# Tuning a minibinder against a helix-turn-helix protein

The target is a DNA binding HTH domain-containing protein from Gammaproteobacteria, possibly just one domain of it: MASPERQALLDALVRHRWQPGPAAQALGISRATLYRRVKQHGIEMPRAKREPACSSHGGNHGPAGSP

The starting binder, an 84-residue helical minibinder, is: SSPEARFDRAIDIILEFIINAPLPKERERRHFDFFDRLQKDPDSVTVSEVRRVSRELIREVPPEDREEISRAFRFILRFIEQQQ

Structure prediction before any mutation:
């Protein structure tokens, strides 16, 4: 059960290669509003998705060891 | 690269951290509102506000990310000071 709002956010992010500036501009909102909506809808923002062509072995996903 | 682009990037770095941090909802909302205002109207944001937000956020930042976050805040401070 996906909300139309969540889908619109995801579509804009995917279309603009997860670049917050262009995605926010396409949606007519500010960057800060985009990030707030993304968090609100449970969308995960990848930090290192700008260069997927040559990923190194042993990617460390960081400090997600908390309960 | 232009100062405005570096300012936007500094804000993006911090916002990406905020969405992944376990912040209380009240503080998280305040930070989103703050960065929204900072981007729309930098003249309305004081150095004192930026330093307060920086101190609050740095406490939540893992040691390996602190240099990056601190640098982003330093850039924002310089940008604002140039507009006085």

The site centres on the target's S30 to K39, a mostly helical stretch, and the loop that follows. Binder helices 1 and 2 lie across it, bringing hydrophobic side chains to the target's Y35 and acidic ones to its R31, R36 and K39.

Every structure and binding outcome here is computed rather than measured. Mutations always refer to the binder, and each design is compared with the template, the best design so far.

## Helix 1 and the Y35 patch

The first design is I19M + E68S. Predicted affinity for the target: maintained. Like isoleucine, M19 rests on the target's Y35 and M45 and keeps a backbone hydrogen bond to K39, against which it also packs. Position 68, in helix 4, has no steady contact either way. The template stays.

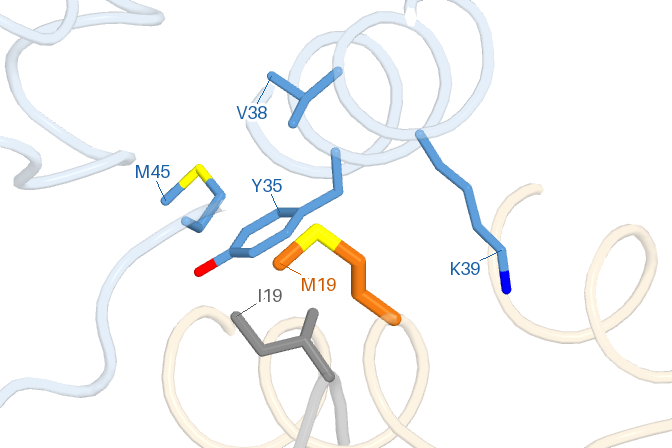
I19M beside the target's Y35, V38, K39 and M45, with the old side chain gray, the new one orange and target residues blue. In every panel, a dashed line is a polar contact in that particular model; some don't hold up in repeat predictions, and the text doesn't count them.

The way I read the prediction, S70R is a non-event for binding. Neither side chain makes steady contact from this helix 4 position, so the added charge has no evident partner. It is not kept.

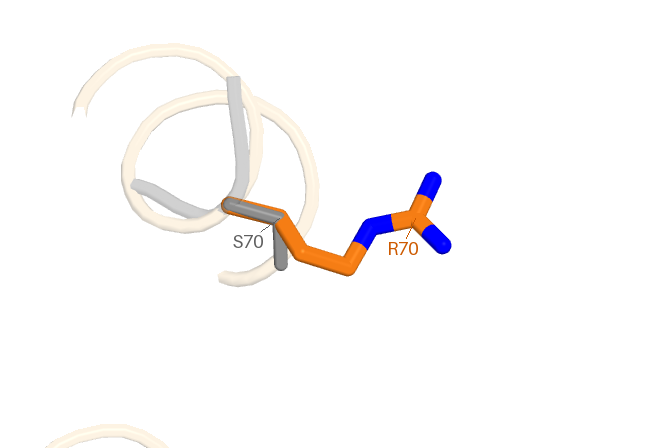
S70R, with the old binder laid onto the new pose and no target residue close enough to draw.

Binding is modelled for E16Y + F17W, which helps it greatly. E16 hydrogen-bonds to and packs on the target's Y35, whereas Y16 lies against M45, P46 and R47, a loop surface that suits a broad ring. The binder's D12 takes over the Y35 hydrogen bond, while helix 2 loses contacts with the target's R36 and A32. Position 17 makes no steady contact, so tyrosine is the likelier cause, though the pair is not separated. This design becomes the template.

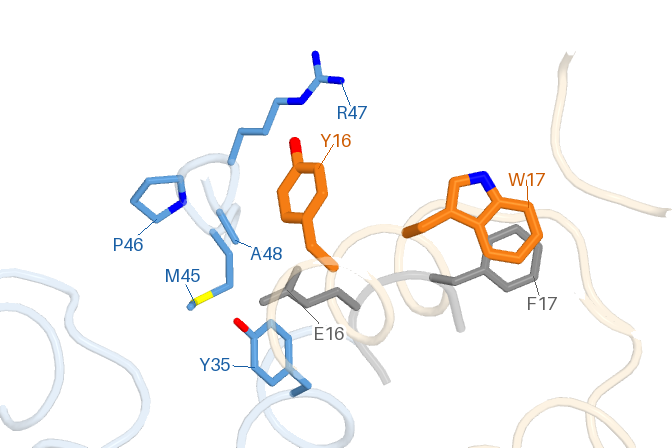
E16Y + F17W with the target's Y35, M45, P46, R47 and A48.

Judged against the template, I19A + E67G confers no real change in predicted binding. Alanine gives up packing on the target's Y35, K39 and M45 but makes a backbone hydrogen bond to K39, and position 67 has no steady contact. The binder's Y16 now packs on Y35 while D12 lets go of it, and helix 2 gains polar contacts. These shifts may offset the lost bulk. Neither mutation is kept.

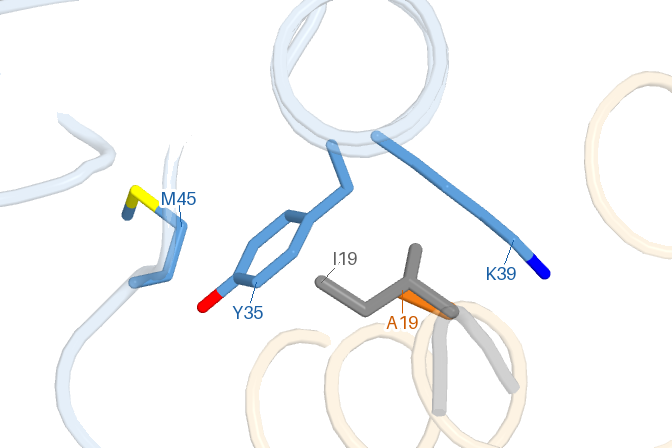
I19A with the target's Y35, K39 and M45.

## The salt bridges and the packing between them

Next comes R9K + E28F. Predicted affinity: much worse. In the template, R9 packs on the target's R50 and E51 and forms a salt bridge with E51, while E28 pairs with K39. Lysine keeps the charge with less reach, but phenylalanine cannot form a salt bridge at all. The model finds no dependable pose, so either loss could be responsible.

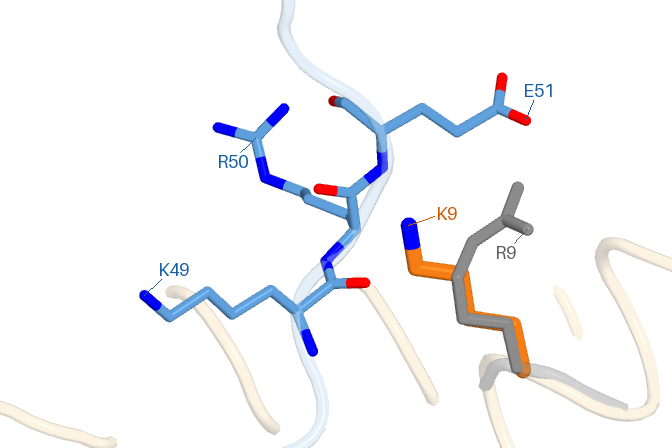
R9K laid onto the template's pose, near the target's K49, R50 and E51.

As I see it, D12Y is a large loss for predicted binding. D12, on helix 1, packs among the target's P20, R31 and Y35, pairing with R31 and hydrogen-bonding to Y35. The mutant cannot be placed with confidence. Tyrosine removes the charge and adds bulk, and either could upset this closely surrounded position.

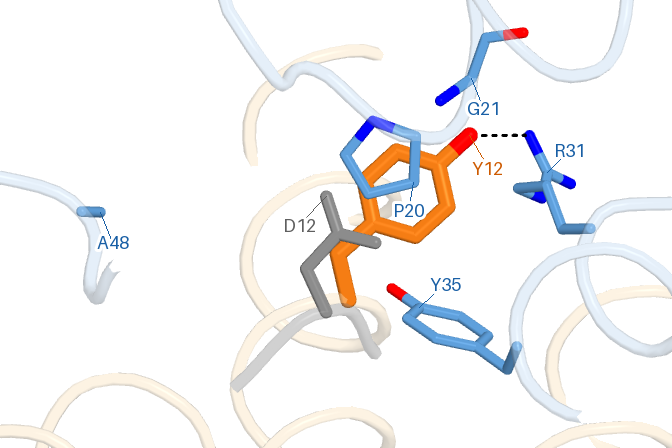
D12Y with the target's P20, G21, R31, Y35 and A48.

Binding is computed for L15I + K40L, which hurts it severely. L15 sits centrally against the target's R31, A32 and Y35, whereas the binder's K40 only grazes S30. No reliable complex emerges. I suspect position 15, since isoleucine branches next to the backbone and fills space differently, but K40L cannot be excluded.

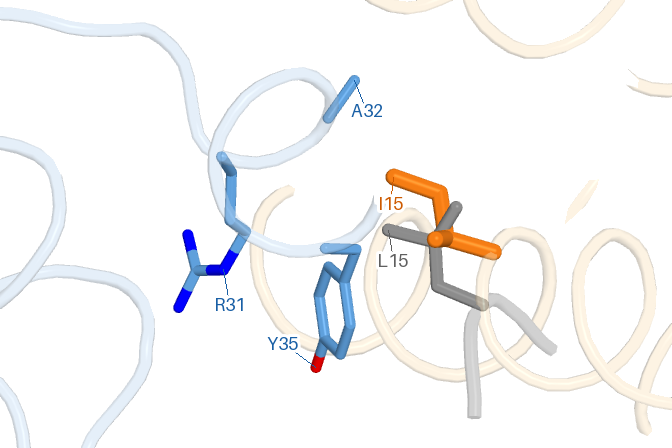
L15I with the target's R31, A32 and Y35.

Against the template, D8E + R29E leaves predicted binding about the same. E8 preserves aspartate's packing and salt bridge with the target's R31. On helix 2, E29 turns a like-charge encounter with the target's R36 into a salt bridge, and the binder's D33 joins in. However, its E68 loses a bridge to the target's R47. Exposed ion pairs compete with water, which may explain why adding them buys so little. The template stands.

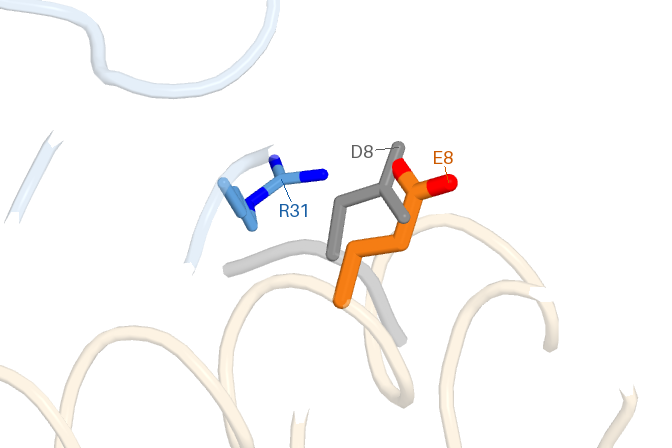
D8E beside the target's R31.

The design D8K + E28Q follows. Predicted affinity: sharply worse. D8 and E28 pair with the target's R31 and K39, respectively. The mutations put a positive charge by the first and a neutral amide by the second, and the pose becomes uncertain. Losing both salt bridges is a plausible cause, though their shares are unknown.

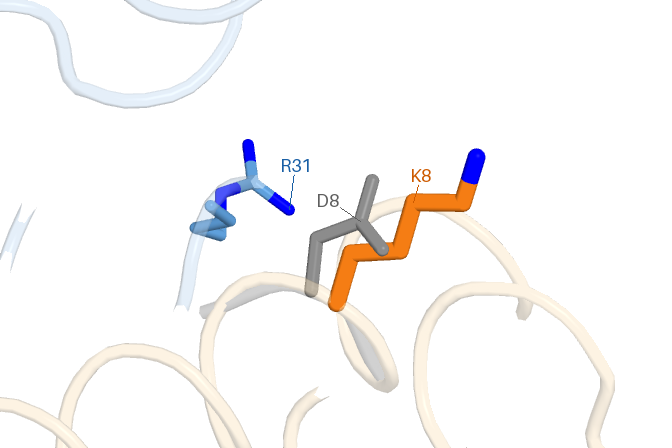
D8K laid onto the template's pose, beside the target's R31.

To my eye, Q39Y is a major loss for modelled binding. The binder's Q39, on helix 2, packs on the target's R31, and with tyrosine there the model settles on no convincing arrangement. A rigid ring may fit poorly where a slender polar chain sits comfortably.

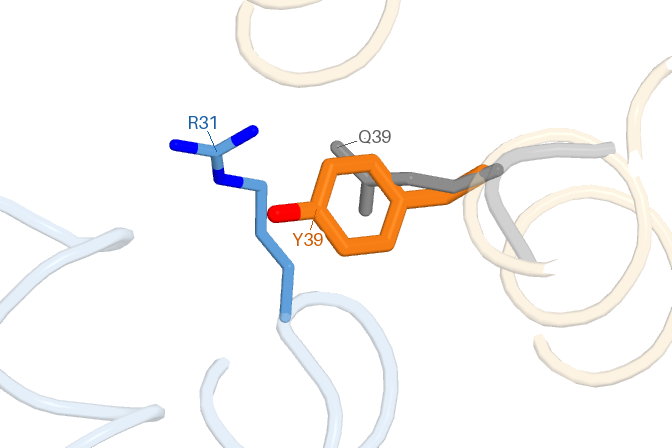
Q39Y laid onto the template's pose, beside the target's R31.

Binding is predicted for Y16L + F32H, which harms it greatly. The binder's Y16 covers the target's M45 to R47, and its F32 lies on the target's Y35 and R36. Leucine offers no flat ring, and histidine is smaller and more polar than phenylalanine. Both packing surfaces probably suffer, but there is no trustworthy pose to confirm it.

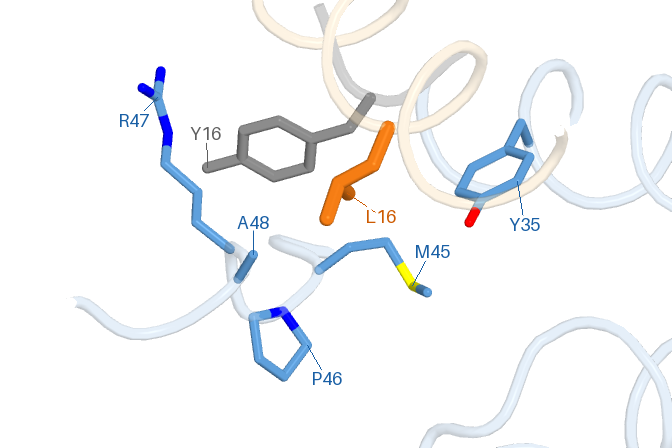
Y16L with the target's Y35, M45, P46, R47 and A48.

Compared with the template, D12A + R29Y confers much weaker predicted binding. Alanine cannot make D12's polar bonds to the target's R31 and Y35, while R29Y removes a positive charge near the target's R36. The pose is again unresolved. Since position 29 tolerates glutamate, and both large and small replacements at 12 accompany a steep drop, the missing carboxylate is the likelier explanation.

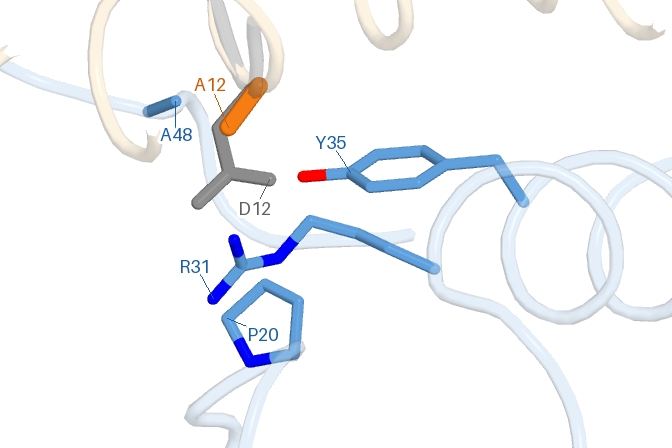
D12A laid onto the template's pose, among the target's P20, R31, Y35 and A48.

## The S30 to A32 corner and the flanks

Now take Q39E + E56L. Predicted affinity: improved. Where glutamine only packs on the target's R31, E39 also meets S30 and hydrogen-bonds to the R31 backbone. A carboxylate suits the start of a helix, where backbone NH groups lack partners. The binder's I11 also gains contact with R31. Position 56, in helix 3, has no steady contact, which points toward E39 without isolating it. Both mutations enter the template.

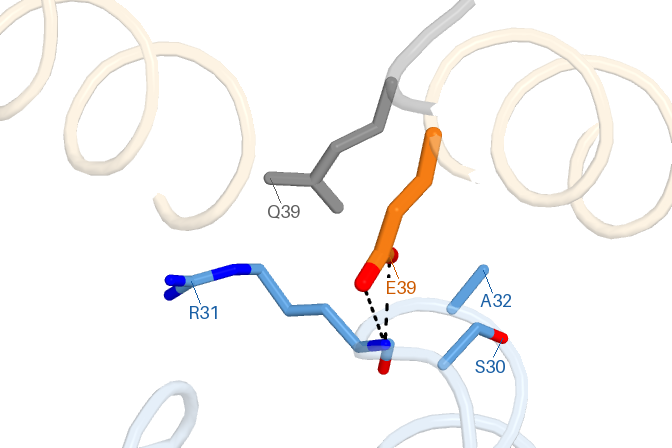
Q39E with the target's S30, R31 and A32.

My reading is that E39L is a large loss for predicted binding. Leucine packs on the target's R31 and A32 but cannot make the backbone hydrogen bond. The binder's I11 and L15 also lose R31, and D12 loses the target's P20. This single mutation suggests that the corner needs a polar partner.

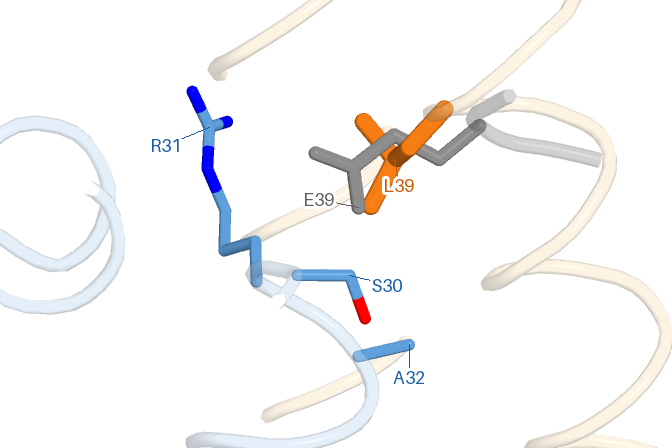
E39L with the target's S30, R31 and A32.

Binding is modelled for E68Y, which neither helps nor hurts. Glutamate brushes the target's A48 and R50, and tyrosine packs on R50. An extra contact at this edge appears to be worth little, and it is not carried forward.

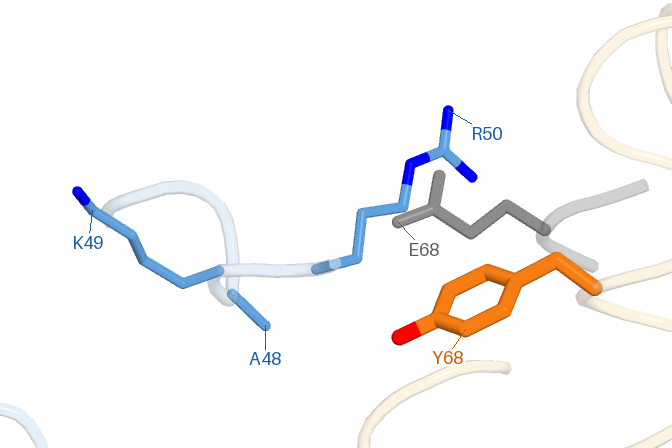
E68Y with the target's A48, K49 and R50.

Relative to the template, F35L + E39A confers diminished predicted binding. The binder's F35 only skims the target's A32, and L35 makes no steady contact. Alanine at 39 gives up the hold on the target's S30 and R31. That fits a need for polarity here, although F35L may contribute, and the contacts do not show why the drop is milder than with E39L.

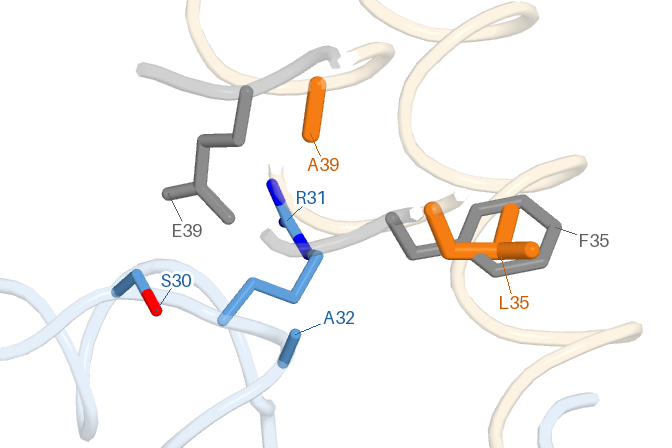
F35L + E39A with the target's S30, R31 and A32.

Next is F35M alone. Predicted affinity: improved. Methionine, like phenylalanine, touches the target's A32 only lightly. The binder's I19 gains a backbone hydrogen bond to the target's K39, while I11 and D12 lose packing on R31 and D12 loses its Y35 hydrogen bond. A flexible side chain may let the helices settle differently, but the contacts do not clearly explain the gain. M35 joins the template.

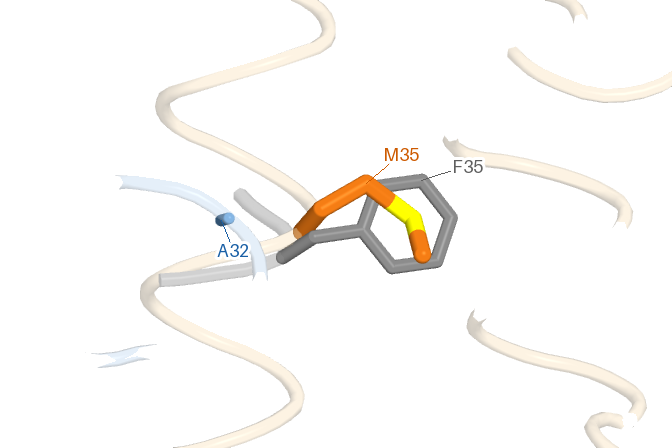
F35M beside the target's A32.

The way I read the model, D8T + E68Q is a loss for binding. T8 still packs on the target's R31 but lacks D8's salt bridge and backbone hydrogen bond. Q68 loses glutamate's faint contact with the target's R47 and R50, and nearby contacts reshuffle. Because position 68 tolerates serine and tyrosine in earlier templates, the lost charge at 8 is the more probable cause. The template is retained.

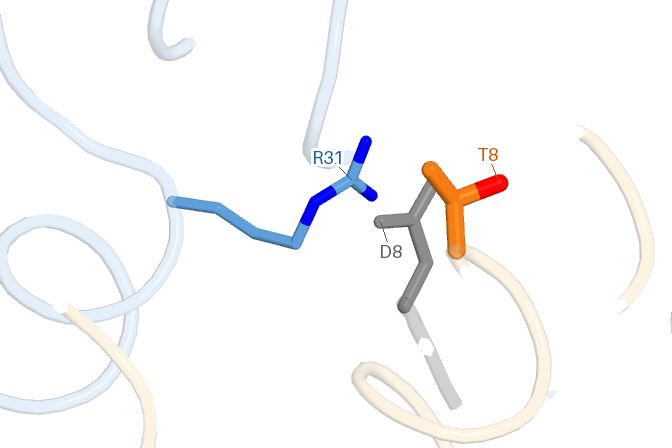
D8T beside the target's R31.

## The whole interface

The best design carries E16Y + F17W + F35M + Q39E + E56L. It has a confidently modelled interface and is predicted to bind far better than the starting binder.

Its sequence is: SSPEARFDRAIDIILYWIINAPLPKERERRHFDFMDRLEKDPDSVTVSEVRRVSRLLIREVPPEDREEISRAFRFILRFIEQQQ

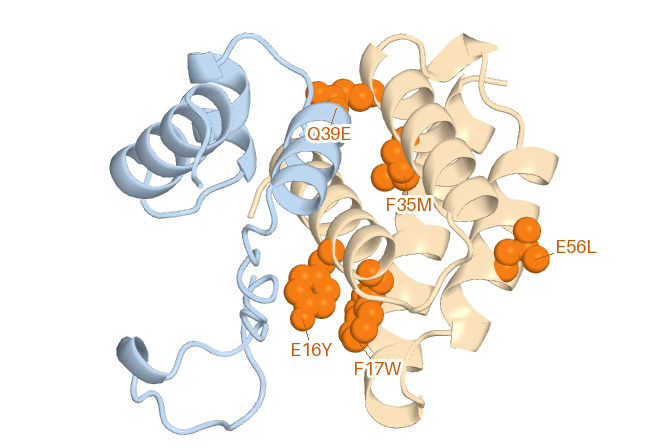
The final complex, with the target pale blue, the binder pale orange and side chains that differ from the start as orange spheres.

The predictions favor a binder that surrounds the target's R31 with acids: aspartate or glutamate at 8, aspartate at 12, and glutamate at 39 to meet the backbone. They favor L15 and F32 against the target's Y35, tyrosine at 16 on the loop around P46, and methionine at 35. The binder's R9 and E28, facing the target's E51 and K39, look worth keeping. Support for positions 9, 15, 16, 28 and 32 comes from paired mutations, so it is less certain.

Positions 19, 67, 68 and 70 appear forgiving, and extra peripheral contacts bring little. The predictions argue against removing the acids around R31, placing a hydrophobic or aromatic side chain at 39, or reshaping the central packing residues, even conservatively.